The starting design is a 72-residue minibinder that lays two helices against a bacterial carboxypeptidase-like regulatory domain-containing protein, mostly over its loops.

Target: MLCITALSMTLVQAQERTYSGVVKGSDGQPIIGASVEVVGTTVGTSTGLDGDYTIKANQGSKIKFSFLGTKSVTVTAGGSTTINVTLEDDAMGLDEVVVVAFGSTKKKDLTG

Starting binder: SEEARIVRRFLRKRKNLMKQMYKVRDFMREYKDDEKKYAQIKAEMDNLLDLLKLLWEDFREDMEEAREAARQ

Co-folded model of the target and the binder:
């Protein structure tokens, strides 16, 4: 009766893809340094000068987009590899901790 | 309220930092073919992003203190 669950987990792990896109604010300007992360993993990056990002994620994974003082947006990584996001300002930003990371690597800036 | 004032102050400071970041971005584009100046200008962008992180941390601390005081 539980065999179906094991097969479902195997299929979810089969497809890694490179997702890319642009993150903008409600004013239409690209957000520099927004956080882009794959939920439940240590994989993450930040947006560049044009609000652009590139991140590897398994299809079906959730990708979270956040920036300081905005409401985070989570998108399921689907068949389309282009994901564009608009983040709205949120004056109540206390319920979210946003980590602004540069370099998109596990740099250990804390080596200092 | 105190929390409302703290939120307004954060949003103002974030707006000012983001304005500076857009100016630095424009300089990075202007000097994209000068590797040395581009690296120097990029370091300024990195510094502005560090300041934004510090601003967020100060905001969180101020809001936590305001919540503590309101419980008194």
């Amino acid at each position: 009766m539980l065999c179906i669950t094991a097969l479902s987990m195997t299929l979810v792990q089969a497809q890694e893809r490179t997702y890319s896109g642009v993150v903008k604010g409600s004013d239409g300007q690209p957000i520099i340094g927004a956080s882009v992360e794959v939920v439940g993993t240590t994989v993450g990056t930040s947006t560049g000068l044009d609000g652009d990002y590139t991140i590897k994620a398994n299809q079906g994974s959730k990708i979270k987009f956040s920036f300081l003082g905005t409401k985070s947006v989570t998108v399921t990584a689907g068949g389309s590899t282009t994901i564009n996001v608009t983040l709205e300002d949120d004056a109540m930003g206390l319920d979210e901790v946003v980590v602004v990371a540069f370099g998109s690597t596990k740099k250990k800036d804390l080596t200092g | 309220s105190e929390e409302a004032r703290i939120v307004r102050r954060f949003l103002r400071k974030r707006k000012n930092l983001m304005k500076q970041m857009y100016k630095v971005r424009d300089f990075m584009r202007e000097y994209k073919d000068d590797e040395k100046k581009y690296a120097q200008i990029k370091a300024e962008m990195d510094n502005l992003l560090d300041l934004l992180k510090l601003l967020w941390e100060d905001f969180r601390e101020d809001m936590e203190e305001a919540r503590e005081a309101a419980r008194q």

On the binder's first helix, Phe10, Arg14 and Met18 meet the target loop running from Phe67 to Gly69. Further along, binder Met21, Tyr22 and Arg25 gather around target Ile32, while binder Met28 and Arg29 reach target Leu49 and Asp50. The second helix sets Met45 against target Ile32, and Leu52 and Trp56 against target Leu68.

All structures and binding effects here are computed predictions, not laboratory measurements. Each candidate is made from the running best, initially this design, and its edits carry forward only if it ranks higher. Edited positions always belong to the binder.

What do the edits R14K + M18L + R67W do?

Result: The candidate ranks far lower and cannot be placed confidently on the target. In the starting design, Arg14 hydrogen-bonds to the backbone of target Leu68 and Gly69 and forms a salt bridge with target Asp89. Lysine keeps the charge but lacks arginine's spread of hydrogen-bond donors. That may matter, though the edits also replace Met18, against target Phe67, and the peripheral Arg67.

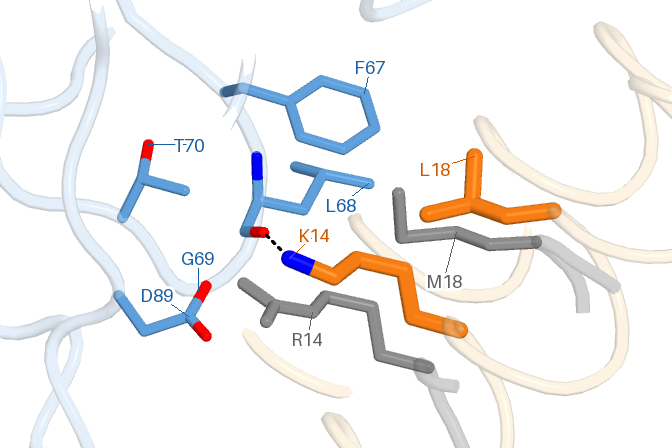
R14K + M18L near target Phe67, Leu68, Gly69 and Asp89, with old side chains gray, new ones orange and target residues blue. Throughout, dashed lines are the polar contacts of just the one model drawn; a bond that most other predictions lack is treated as absent in the text.

How does R25N fare on its own?

Result: It is predicted to bind far worse, with no dependable placement. Arg25 rests against target Ile32 and Leu49, and asparagine is probably too short and polar to cover these hydrophobic side chains.

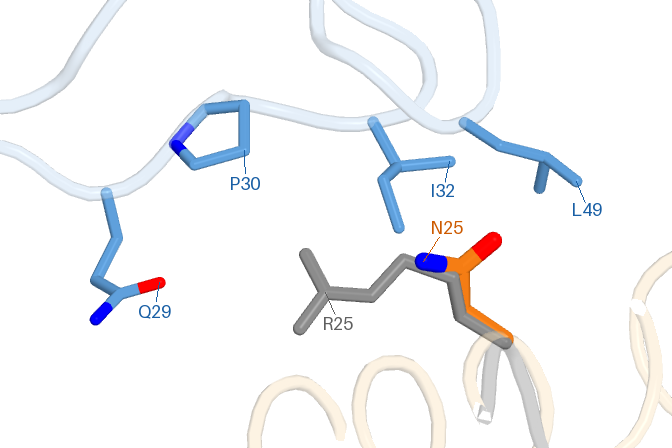
R25N overlaid on the earlier pose, near target Ile32 and Leu49.

What follows from M21L + R29N?

Result: The predicted effect is negative, and the binder's position becomes uncertain. Met21 contacts target Ile32, while Arg29 pairs with target Asp50. Branched leucine may fit differently, and neutral asparagine cannot form a salt bridge, so either edit could be responsible.

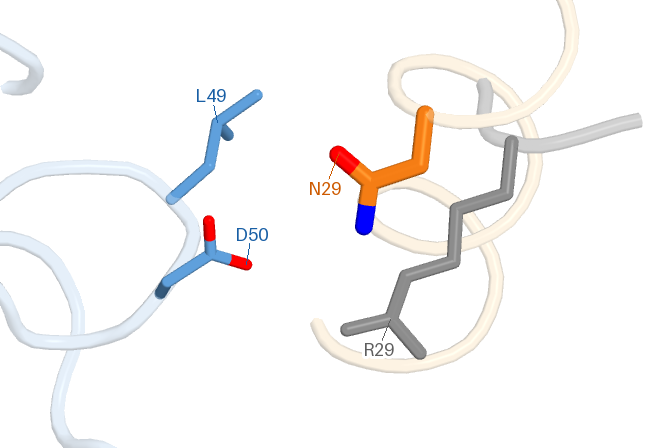
R29N beside target Leu49 and Asp50.

Where does R14G + Y38N rank?

Result: It ranks lower, without a reliable pose. Glycine removes the side chain linking position 14 to target Leu68, Gly69 and Asp89, and tends to destabilize helices. Tyr38 only grazes target Leu49, but its replacement may also contribute.

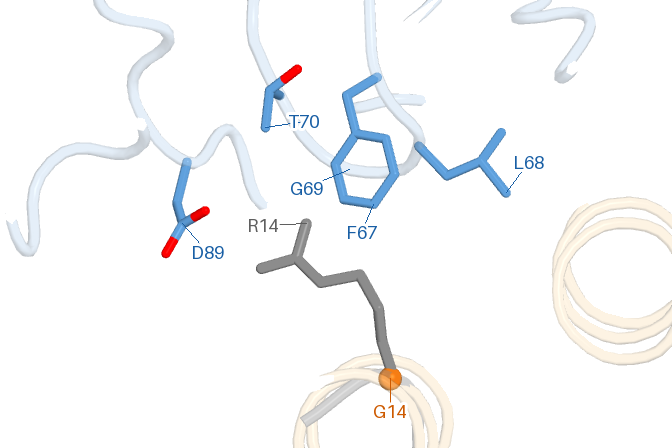
R14G overlaid on the earlier pose, near target Leu68, Gly69 and Asp89.

What does the charge reversal R67E do?

Result: It is predicted to be tolerated, ranking about the same. The faint contact of Arg67 with target Leu94 disappears and the pose shifts, bringing binder Val7 onto target Met92 and binder Phe59 onto target Ala91. The starting design remains the running best.

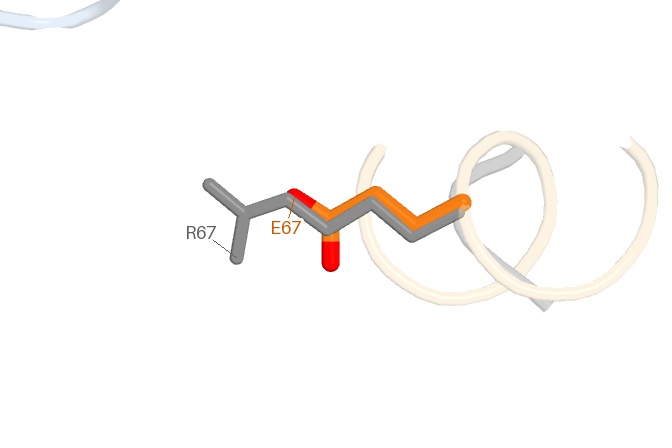
R67E, with the old binder overlaid on the new pose and no target residue close enough to draw.

How does R25N + L52G + F59Y compare?

Result: It is predicted to be highly damaging, and no convincing pose emerges. R25N already ranks far lower alone. Glycine also strips away the side chain that Leu52 sets against target Phe67 and Leu68, whereas Phe59 only brushes target Leu94. The effects of those two edits cannot be separated out.

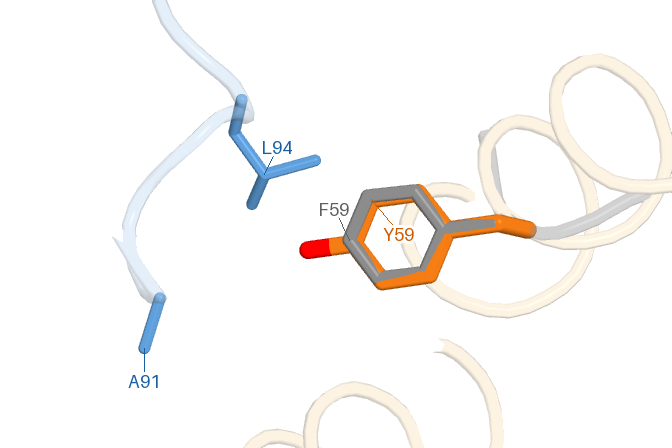
F59Y overlaid on the earlier pose, near target Ala91 and Leu94.

What happens with M18F + M28R + R29I?

Result: The candidate is predicted to bind worse, and its placement is unresolved. Met18 and Met28 lie against target Phe67 and Leu49 respectively, and Arg29 pairs with target Asp50. A rigid ring at 18 or the lost charge at 29 might be costly, but no edit is isolated.

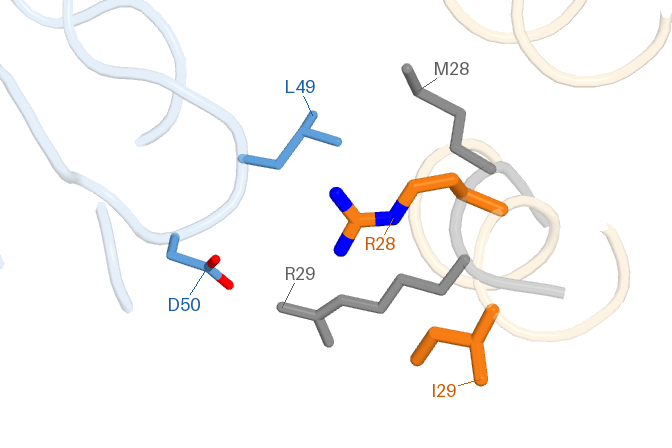
M28R + R29I overlaid on the earlier pose, beside target Leu49 and Asp50.

What is the effect of F10K?

Result: The candidate ranks lower and has no trustworthy pose. Phe10 covers target Gly69, whose lack of a side chain leaves the backbone accessible. A flat ring plausibly suits that surface better than flexible, charged lysine.

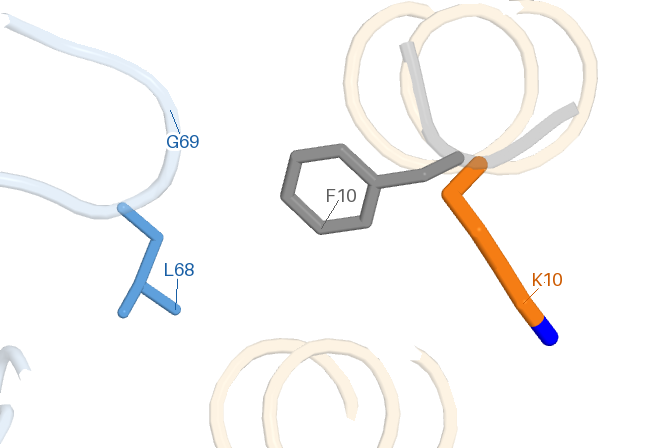
F10K overlaid on the earlier pose, near target Leu68 and Gly69.

How does M18R + M28R + K53E fare?

Result: The modelled interface improves, and this becomes the running best. Arg18 keeps methionine's contact with target Phe67 while adding a salt bridge to target Asp27 and a hydrogen bond to the backbone of target Pro30. Arg28 still rests on target Leu49, and Glu53, like the lysine before it, makes only glancing contact. The pose shifts, and binder Trp56 reaches target Leu94. The new polar bonds at 18 may help, although credit belongs to the set.

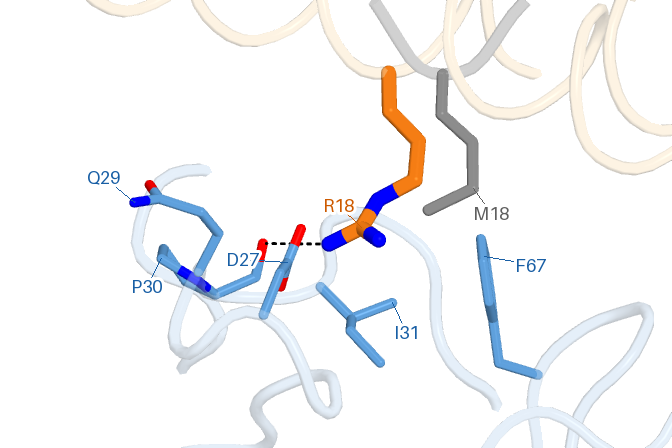
M18R among target Asp27, Gln29, Pro30 and Phe67.

What comes of R14W + R25Y + R67K?

Result: The predicted effect is strongly negative. The binder adopts a different pose, in which none of the new residues holds a steady contact. Gone are the links from Arg14 to target Phe67, Leu68 and Asp89, from Arg25 to target Leu49, and from Arg67 to target Glu96. Aromatic bulk may be a poor substitute for arginine's charge and flexible reach.

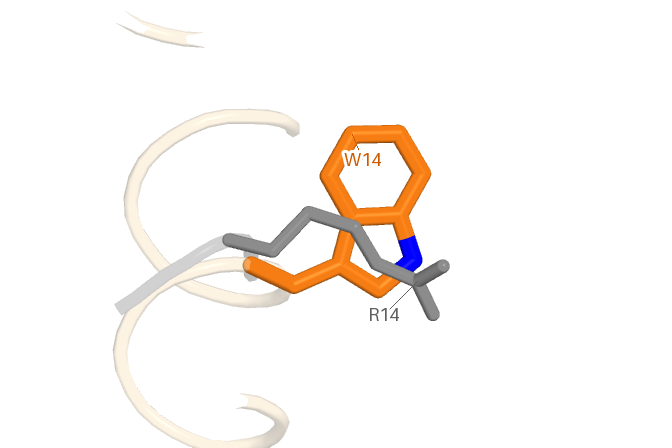
R14W, with the old binder overlaid on the new pose and no target residue within drawing range.

Where does A4E + L52V rank?

Result: It ranks higher, so both edits join the running best. Position 4 makes no lasting target contact before or after. The smaller Val52 keeps target Leu68 but lets go of target Phe67. Elsewhere, binder Phe10, Leu11 and Lys42 gain target Ala91, Asp89 and Phe102 respectively, while binder Arg18, Arg29 and Met45 lose target Phe67, Asp50 and Leu49. This exchange does not clearly explain the gain.

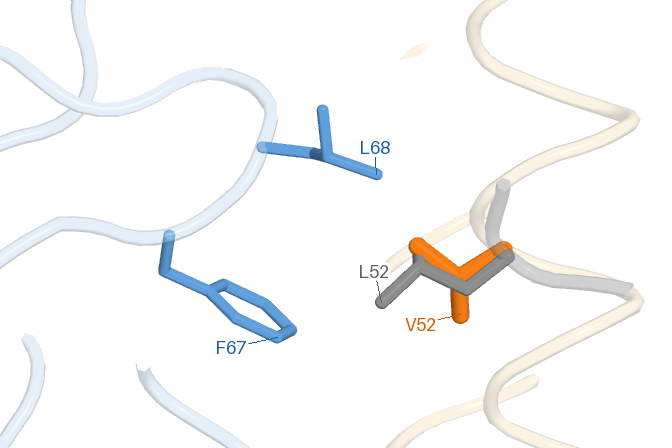
L52V near target Phe67 and Leu68, with the old binder overlaid on the new pose.

How does R18M + L49I + W56K compare with the running best?

Result: The modelled interface deteriorates sharply, leaving the binder's placement in doubt. Restoring methionine at 18 removes the group that pairs with target Asp27 and bonds to the backbone of target Pro30. Lysine replaces the broad ring of Trp56, which spans target Leu68, Gly69 and Leu94, and its charge probably suits that nonpolar patch poorly. Binder Leu49, against target Gly33 and Phe102, changes shape as well, so all three edits could contribute.

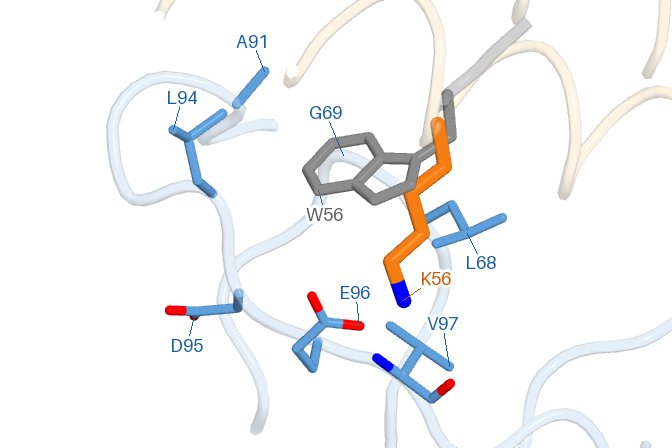
W56K overlaid on the earlier pose, near target Leu68, Gly69, Ala91 and Leu94.

What does F59H do?

Result: It is predicted to be advantageous and is carried forward. Phe59 lies against target Ala91 and Leu94, whereas histidine stays against Ala91 and hydrogen-bonds to its backbone. A compact ring with polar nitrogens seems to suit this loop. Binder Arg14 and Arg18 also gain hydrogen bonds to the backbone of target Gly69 and Gln29 respectively, and binder Trp56 reaches target Ala91.

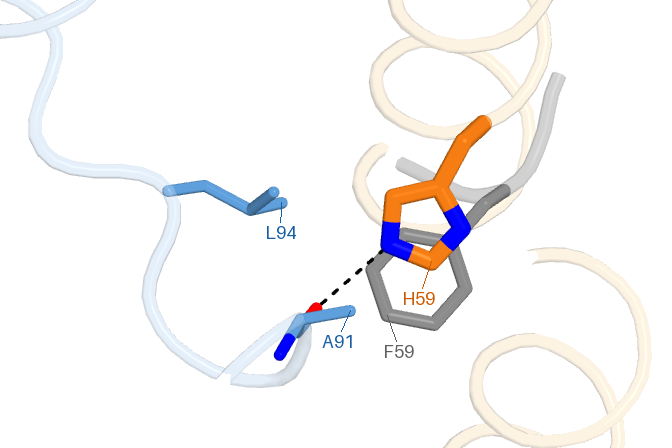
F59H beside target Ala91 and Leu94.

What follows from F10L + R60F?

Result: This candidate is predicted to bind far worse and finds no reliable position. Phe10 now covers both target Gly69 and Ala91, while Arg60 lies along target Leu94. Leucine is hydrophobic but lacks a flat face, and a rigid ring at 60 may not fit where flexible arginine does. Either change could account for the drop.

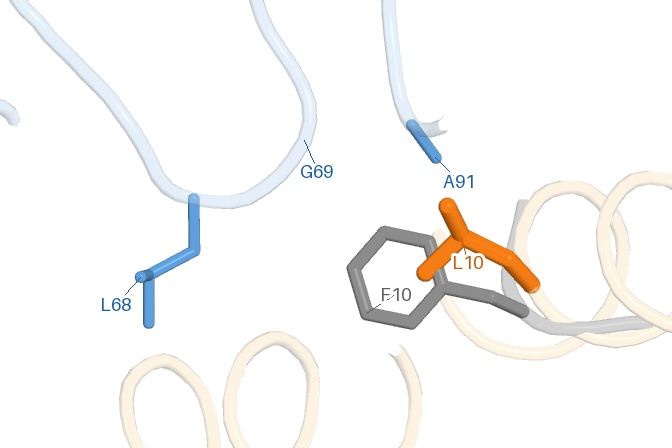
F10L overlaid on the earlier pose, near target Leu68, Gly69 and Ala91.

What is the effect of L11E?

Result: The edit is predicted to be severely damaging, and the pose becomes uncertain. Leu11 sits against target Asp89, the salt-bridge partner of binder Arg14. Glutamate would put a second negative charge there, probably repelling the aspartate and perhaps competing for the arginine.

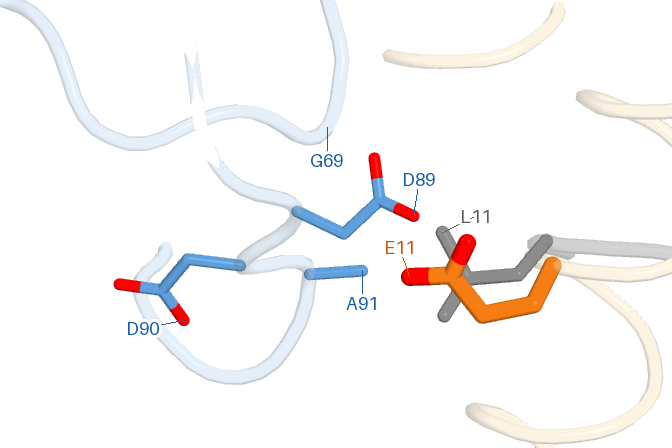
L11E overlaid on the earlier pose, near target Asp89, Asp90 and Ala91.

How does F10M + R28Q + D46Y fare?

Result: It ranks far lower. Met10 only skims target Leu68, Gly69 and Ala91, where phenylalanine rests firmly on the last two. Gln28 loses the salt bridge that Arg28 now makes with target Asp50 and scarcely reaches target Leu49. Tyr46 removes a negative charge near target Asp109 and contacts target Phe102, and binder Leu11 gains target Ala91. These apparent benefits seem too small to offset the losses.

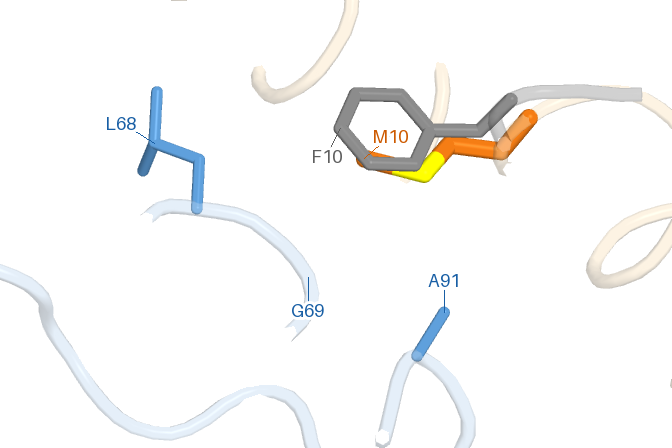
F10M near target Leu68, Gly69 and Ala91.

What happens with V7A?

Result: The predicted effect is neutral, so the running best keeps valine. Alanine contacts the same target residues, Ala91 and Met92, suggesting that a small nonpolar side chain is enough here. Binder Leu11 gains target Ala91 as binder Trp56 loses it, and binder Arg18 gives up its hydrogen bond to target Gln29.

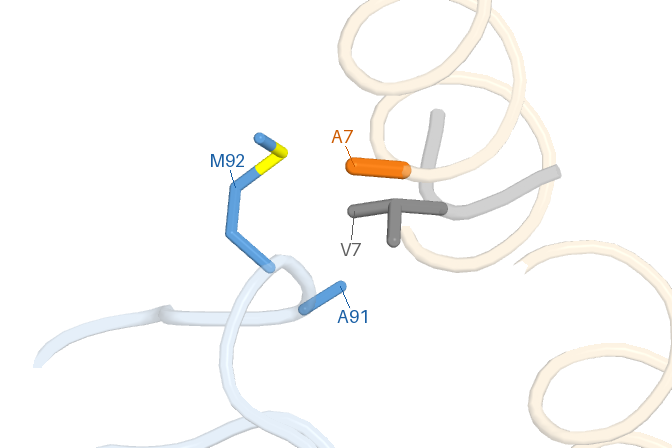
V7A beside target Ala91 and Met92.

Where does V7A + R9E + R60Q rank?

Result: It ranks about level with the running best and is not carried forward. Ala7 again meets target Ala91 and Met92, and position 9 has no persistent target contact with either charge. Gln60 lies against target Leu94 as arginine does, so that contact appears not to need a charge. Binder Glu4, Leu11 and Arg25 pick up target Met92, Ala91 and Ile32 respectively, while binder Phe10 and Trp56 lose target Ala91.

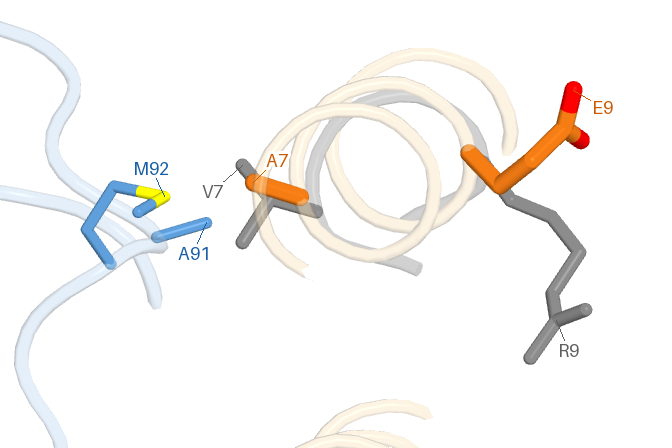
V7A + R9E, with target Ala91 and Met92.

What does Q40E do?

Result: It is predicted to be tolerated, leaving the ranking about the same and the running best unchanged. Neither glutamine nor glutamate at 40 holds a contact with the target, which probably explains why the added charge matters little.

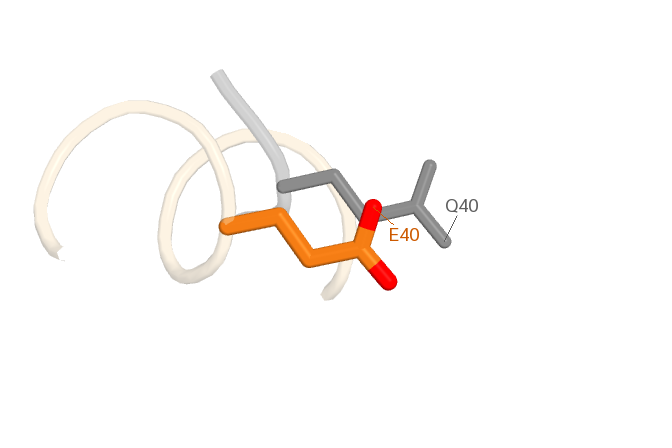
Q40E, with no target residue near enough to draw.

The overall best design carries A4E + M18R + M28R + L52V + K53E + F59H. It ranks far higher than the starting design, and its interface is predicted with confidence.

Final binder: SEEERIVRRFLRKRKNLRKQMYKVRDFRREYKDDEKKYAQIKAEMDNLLDLVELLWEDHREDMEEAREAARQ

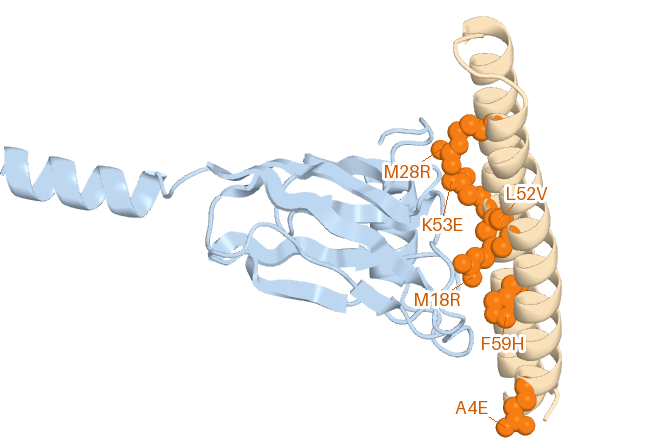
The whole final complex, with the target pale blue, the binder pale orange and the side chains that differ from the start as orange spheres.

Against this target, the predictions favor a row of arginines along the binder's first helix. Arg14 pairs with target Asp89 and bonds to the backbone of target Leu68 and Gly69. Arg18 does the same with target Asp27 and the backbone of target Gln29 and Pro30, and Arg28 pairs with target Asp50, though neither is tested alone. Arg25 seems to need its length to cover target Leu49.

The predictions also favor broad rings over the target's loops, with binder Phe10 on target Gly69 and Ala91, and binder Trp56 reaching from target Leu68 to Leu94. At binder position 59, they prefer histidine, which can bond to the backbone of target Ala91, over phenylalanine. Binder Met21, Tyr22 and Met45 supply nonpolar cover for target Ile32. Modest hydrophobic side chains appear sufficient at binder positions 7 and 52, and the charge changes tried at 9, 40 and 60 are tolerated.

The predictions most clearly disfavor a negative charge at binder position 11, beside target Asp89, a short polar residue at 25, and loss of the ring at 10. Every candidate that replaces binder Arg14, Arg18, Arg28 or Trp56 also ranks lower, always alongside other edits, so the predictions lean toward keeping these as well.